# Designing a minibinder for a Bacillus cereus tetratricopeptide repeat protein

The target is a tetratricopeptide repeat protein from Bacillus cereus.

Target sequence: MSRRKWIFIVHNRFHFLEGYLVSLEMVPAPKTDWEASTWLYTVIGDTYLIKDDYEMAKSNFYNALNCPDGISTSLILLRLGESLFECGELEKAKKYLLKAYMLEGYKIFFEEDDKYFDLIKDII

Starting binder sequence: MKFFKKDKEFIKEIKNPEIRKNTKRILKIFKKYSGEDIGDNEEFLIEIGEELKKLVELVKKYKSQ

Backbone model:
Amino acid sequence: MSRRKWIFIVHNRFHFLEGYLVSLEMVPAPKTDWEASTWLYTVIGDTYLIKDDYEMAKSNFYNALNCPDGISTSLILLRLGESLFECGELEKAKKYLLKAYMLEGYKIFFEEDDKYFDLIKDII
Amino acid sequence: MKFFKKDKEFIKEIKNPEIRKNTKRILKIFKKYSGEDIGDNEEFLIEIGEELKKLVELVKKYKSQ
């Protein structure tokens, strides 16, 4: 059994998305003031990525960027770039994939589909 | 990663003590796995899933009063 299928089964069995959304509702406004929001938007985005809902993934990763340390977190930039790529927004995908590369270099792409790094390799 | 000063204030504002404890555990789990690709980390997903399930049950219980 692949690790992705096991992780997906665990996500659905524990109702992860509902739990994340309930947790996010408890964060006081403005949500962008709280480190908890950075992490909640990130895991919500990851959940939508696993479900292949790239529009919802994109939305949540954008929200994570606006929360504490979001713009300096290479993983969030990578996941936003990937979500944008899958939504067909290739120019914006280049922007965020390049930012992720500038923070951590090629190693952040090591376990990712090659298409994401291929999008930016001709730029640098 | 560490909790900011404001995050401590947020936790204090949760009135229900069971929900407050559970939320604190959830945030500690995020801190424990900070810097990792948590979407693919099985240990994180099991730990957070148990606490998220408990949180949902607590919130539903509180709302049904």

All structures and all effects of sequence changes are computed predictions, not measurements.

## The binder's loops

The first step, K2Y, puts an aromatic ring in the binder's N-terminal loop. Lys2 has no assignable partner, because the starting design has no reliable placement on the target. Predicted binding is essentially unchanged. The Tyr2 variant is also unplaced, and the starting design remains the incumbent, the best design so far and the basis for the next replacement.

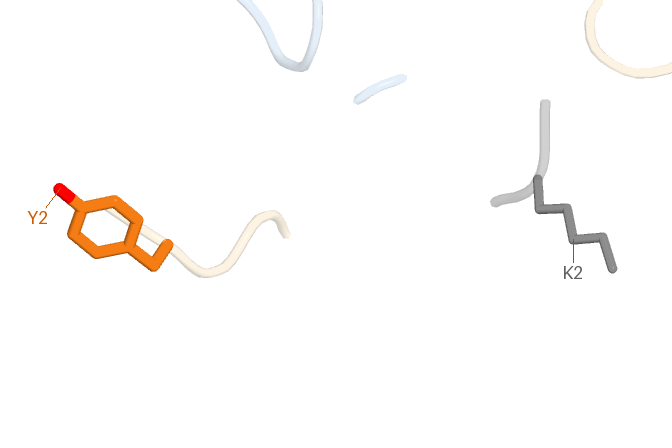
K2Y, with the old binder laid onto the new pose, the old side chain gray and the new orange; target residues, blue in close-ups, are too distant to draw. In every panel, a dashed line is a polar contact in that particular model; the discussion ignores those that don't recur across predictions.

Next, I38L alters the loop between the binder's second and third helices, where Ile38 likewise has no defined contacts. The replacement is predicted to strengthen binding greatly and is carried forward. The binder now takes a definite position, with Leu38 against target Val43. Leucine branches farther from the backbone than isoleucine, which may let the loop settle onto this hydrophobic surface.

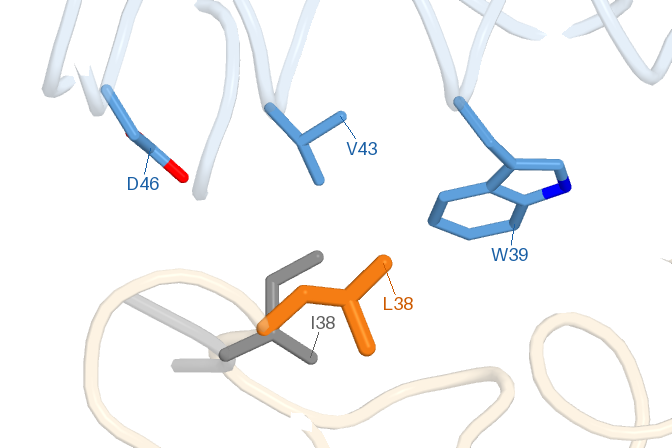
I38L with target Trp39, Val43 and Asp46.

## The third helix and the loop before it

In the binder's third helix, Phe44 also rests on target Val43, and F44N exchanges its ring for a small amide. Predicted binding weakens sharply. The complex is no longer well defined, probably because asparagine cannot supply the nonpolar surface that covers the valine.

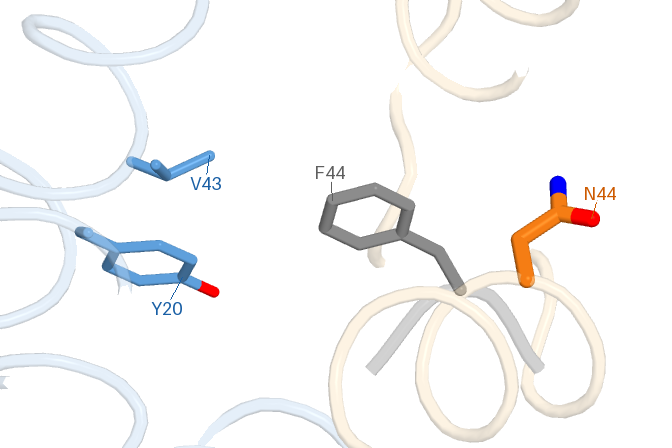
F44N with target Tyr20 and Val43.

L55F enlarges binder Leu55, which lies farther along that helix against target Val22, Ser23 and Met26. This step is predicted to weaken binding greatly, and the binder has no dependable placement. Both side chains are hydrophobic, so the likely difficulty is fitting a rigid ring into a space suited to leucine.

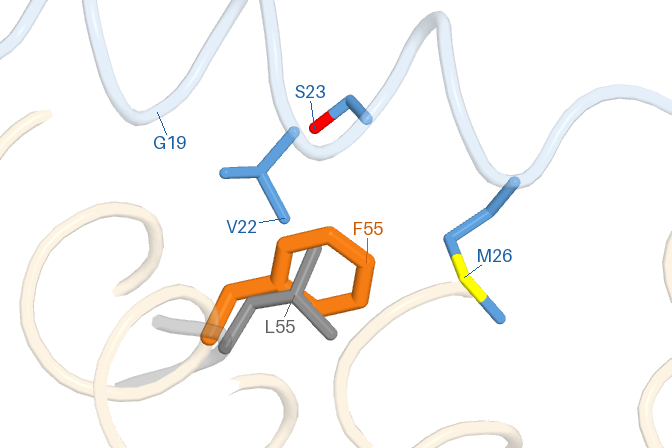
L55F beside target Gly19, Val22, Ser23 and Met26.

Binder Asp37, in the loop, forms a salt bridge with target Arg79 and touches Leu75, but sits near the like charge of target Asp46. D37Q removes its charge. The modelled result is weaker binding. Gln37 keeps only the Leu75 contact, and binder Leu45 leaves target Trp6. The salt bridge seems to be worth more than any relief from repulsion.

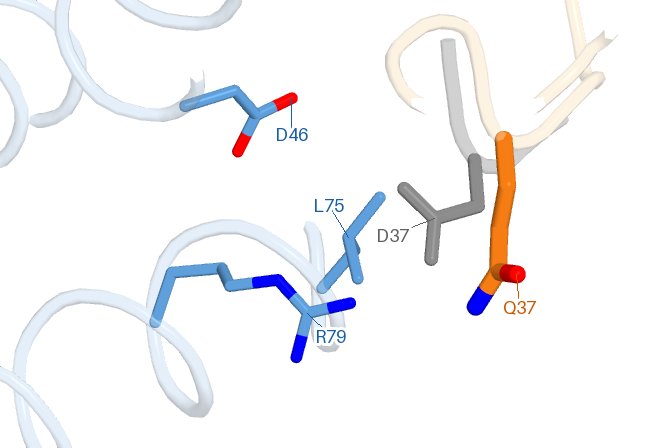
D37Q among target Asp46, Leu75 and Arg79.

F44R returns to binder Phe44 and its contact with target Val43, this time with a long, positive side chain. Binding is predicted to be far weaker than the incumbent's, and again no reliable arrangement emerges. That asparagine and arginine fare alike, despite their different sizes, suggests a need for hydrophobic packing here.

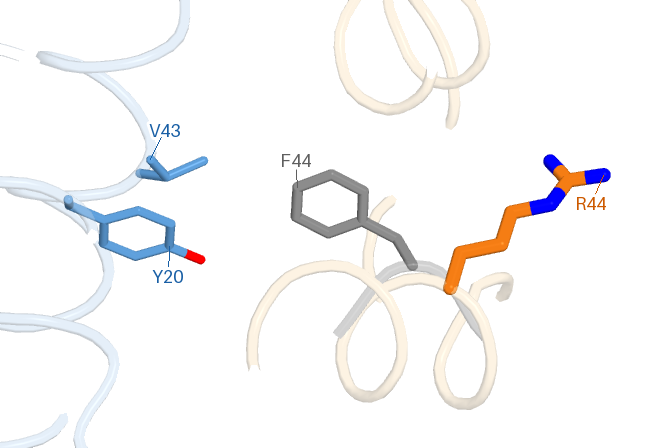
F44R, with the variant laid onto the earlier design's pose, near target Tyr20 and Val43.

Near the end of the binder's third helix, Y62E replaces Tyr62, which has no persistent contact with the target. The change is predicted to strengthen binding and joins Leu38 in the incumbent. Glu62 finds no steady partner either. Elsewhere, binder Lys5 gains a hydrogen bond between its backbone and that of target Asp33, while binder Asp40 leaves target Ile7. The benefit may be indirect, as no contact at position 62 explains it.

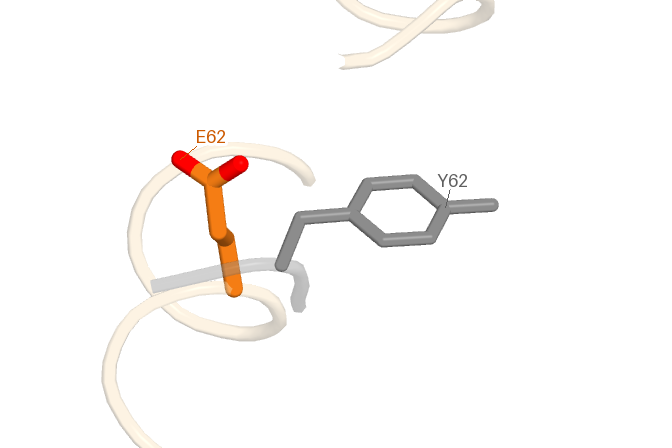
Y62E, with no target residue near enough to draw.

D37Q is now applied with Glu62 present, and binder Asp37 still touches target Leu75 and pairs with Arg79 near Asp46. Predicted binding weakens greatly. Gln37 merely grazes Leu75, and the salt bridge is gone. A loss in both backgrounds supports the inference that this charge pair helps hold the loop.

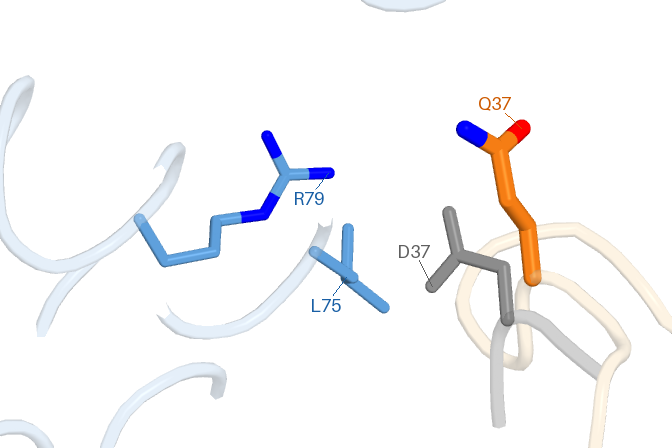
D37Q with target Leu75 and Arg79.

## Where the helices meet the target

In the binder's second helix, Lys31 only brushes target Trp39. K31R keeps the positive charge but changes the group that carries it. Stronger binding is predicted, and the variant becomes the incumbent. Arg31 lies against Trp39 and forms a salt bridge with target Glu35, although the backbone bond from binder Lys5 to target Asp33 drops out. Arginine's reach and flat guanidinium group plausibly let it engage both ring and carboxylate.

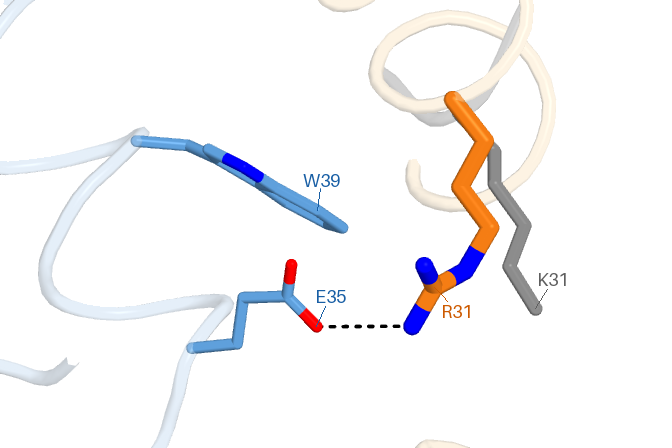
K31R with target Glu35 and Trp39.

E50I places a hydrophobic side chain in the binder's third helix, where Glu50 meets target Phe14. The replacement is predicted to weaken binding. Ile50 still meets Phe14, and binder Leu45 gains a contact with target His11, so these contacts do not explain the loss. Glutamate's charge may be useful near target Arg13.

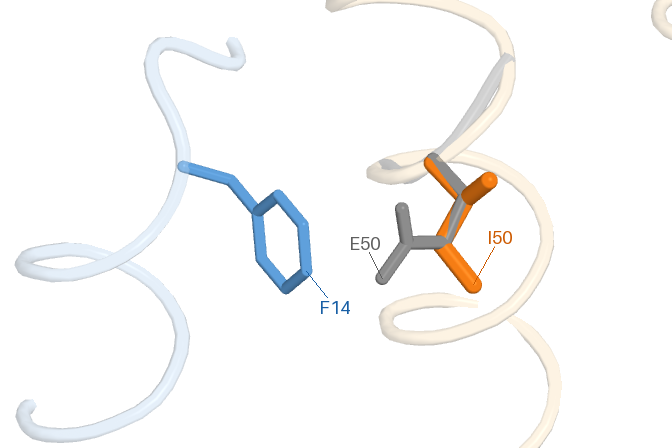
E50I beside target Phe14.

Phe10, in the binder's first helix, spreads across target Met26, Val27, Pro28, Trp34 and Ala36, and F10L makes it smaller. This step is predicted to strengthen binding, so Leu10 is retained. Of those partners it keeps only Trp34, while binder Leu45 gains packing against target Val10. Perhaps the smaller residue lets the binder seat better overall; touching more residues need not mean fitting better.

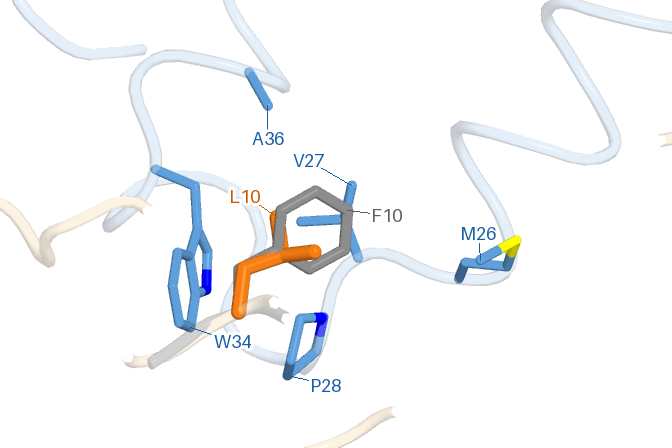
F10L among target Met26, Val27, Pro28, Trp34 and Ala36.

Binder Leu52, midway along the third helix, sits against target Gly19 and Tyr20. With L52F, predicted binding becomes much weaker, and the binder loses its definite position. Glycine allows a neighbouring helix to approach closely, which probably leaves too little room for phenylalanine.

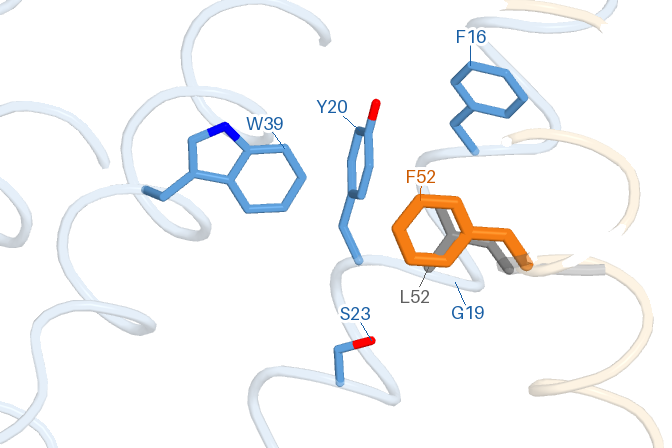
L52F with target Phe16, Gly19, Tyr20, Ser23 and Trp39.

E13V changes Glu13 of the binder's first helix, which touches target Pro28. Computed binding stays about level, and the incumbent keeps its glutamate. Val13 touches the same proline, suggesting that this contact does not depend on charge.

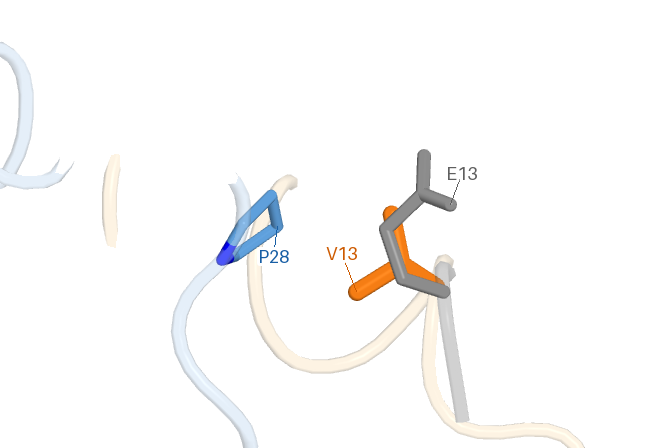
E13V beside target Pro28.

V59F adds bulk late in the binder's third helix, where Val59 contacts target Val22. A large weakening of binding is predicted. Phe59 reaches target Glu25 and Met26 as well as Val22, but binder Thr23 loses Met26. At the helix's other end, binder Glu42 and Leu45 leave target Trp6, and Leu45 picks up target Ile9. The ring appears to gain local contacts by displacing the wider interface.

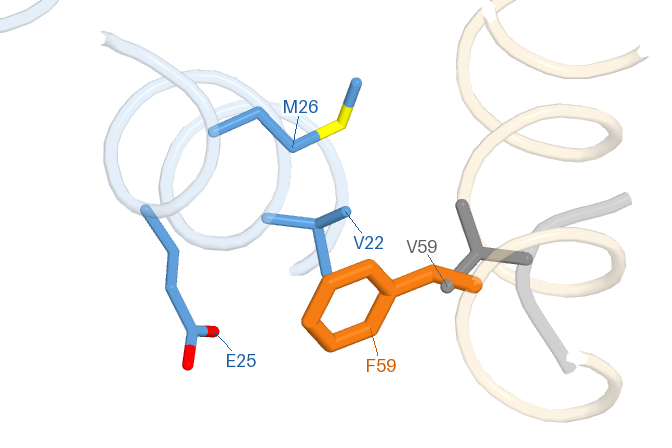
V59F with target Val22, Glu25 and Met26.

## The rim and centre of the interface

D40Q neutralizes binder Asp40, a loop residue that just skims target Trp6. It makes no appreciable difference to predicted binding and is not kept. Gln40 lightly touches target Trp6, Ile7 and Arg79, apparently too loosely to matter.

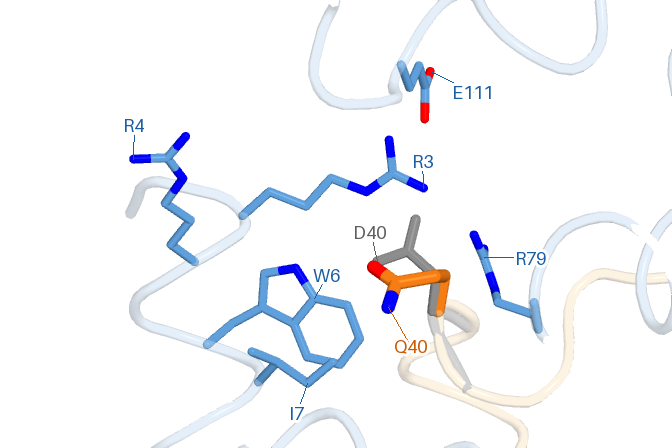
D40Q with target Arg3, Arg4, Trp6, Ile7, Arg79 and Glu111.

L52E introduces a charge where binder Leu52 covers target Gly19 and Tyr20. This replacement is predicted to weaken binding severely. Glu52 keeps both contacts and adds a hydrogen bond to target Ser23, but other partners shift. Binder Arg31 loses target Glu35 and Trp39, and binder Lys5 and Lys6 engage Glu35 instead. Binder Glu42 leaves target Trp6, and binder Ile46 meets target Phe8. Burying a carboxylate probably costs more than the hydrogen bond repays. Together with L52F, this suggests that both size and nonpolar character matter here.

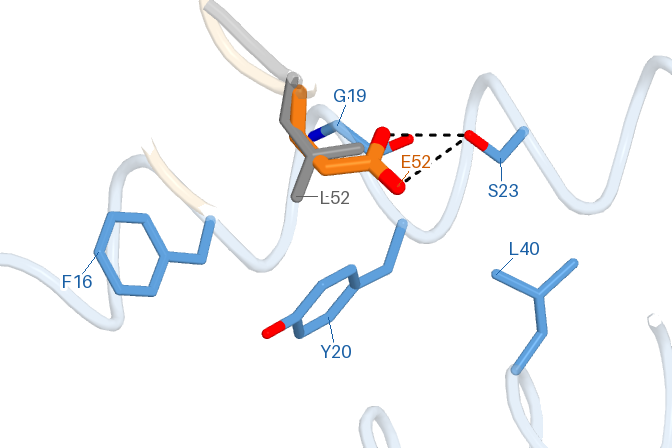
L52E among target Phe16, Gly19, Tyr20, Ser23 and Leu40.

Early in the binder's third helix, I46L replaces Ile46, which makes only glancing contact with target Phe14. Binding is predicted to hold steady, and the incumbent stands. Leu46 brushes target Val10, Arg13 and Phe14, so the position seems too peripheral for branching to count.

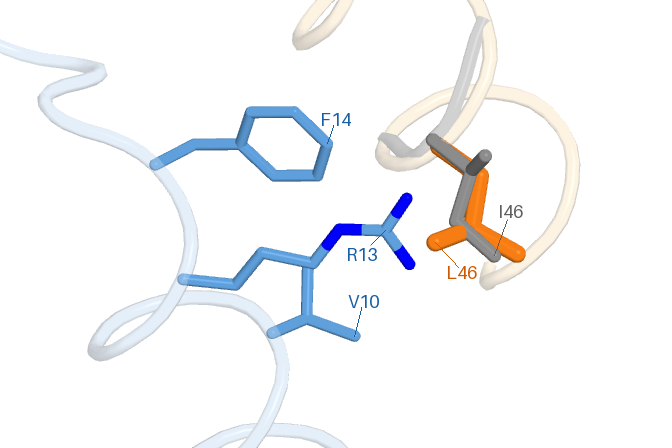
I46L near target Val10, Arg13 and Phe14.

K5I alters the binder's N-terminal loop. In the incumbent, Lys5 again has its backbone hydrogen bond to target Asp33, and it lies against Asp33 and Trp34. Predicted binding weakens markedly. Ile5 only grazes target Glu35, while binder Thr23 loses target Met26 and binder Phe30 loses target Leu40 and Val43. A side chain branched next to the backbone may disfavor the loop's shape, with effects that spread to the second helix.

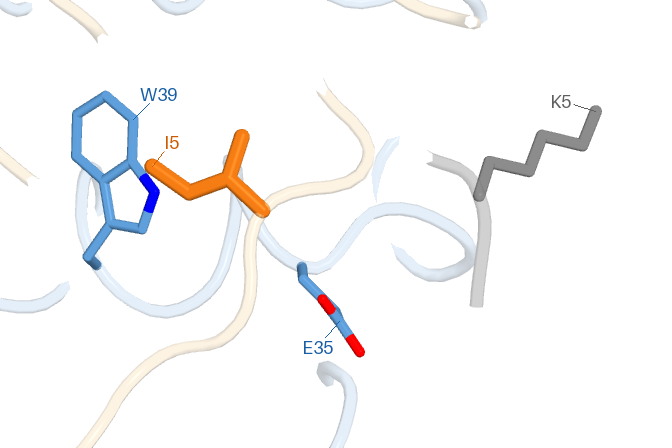
K5I, with the old binder laid onto the new pose, near target Glu35 and Trp39.

## The whole interface

The best design combines I38L, Y62E, K31R and F10L. It has a confidently modelled interface and is predicted to bind far more strongly than the starting design.

Final binder sequence: MKFFKKDKELIKEIKNPEIRKNTKRILKIFRKYSGEDLGDNEEFLIEIGEELKKLVELVKKEKSQ

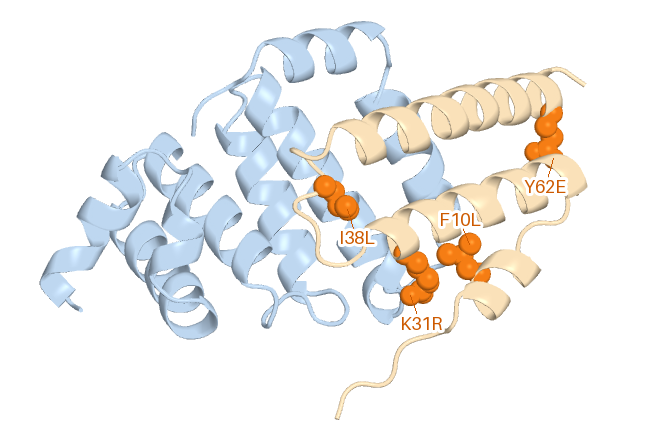
The final complex, with the target pale blue, the binder pale orange and the side chains that differ from the start as orange spheres.

The predictions favor a hydrophobic centre of closely fitted side chains. Binder Leu38 and Phe44 cover target Val43 alongside binder Phe30, while binder Leu52, Leu55 and Val59 follow the target helix from Gly19 to Met26. In the binder, leucine is preferred to isoleucine at 38 and to phenylalanine at 10, where it meets target Trp34.

Around this centre, the predictions favor matched polar groups: binder Arg31 with target Glu35 and Trp39, binder Asp37 with target Arg79, and binder Lys5 along target Asp33 and Trp34. Glutamate is preferred at binder position 50, which forms a salt bridge with target Arg13 in the final model, and at 62, for no evident reason of direct contact. Binder positions 13, 40 and 46 tolerate the replacements tried.

The changes to avoid in the binder are phenylalanine at 52, 55 or 59, polar or charged side chains at 44 or 52, loss of the acid at 37 or 50, and isoleucine at 5, all of which are predicted to weaken binding.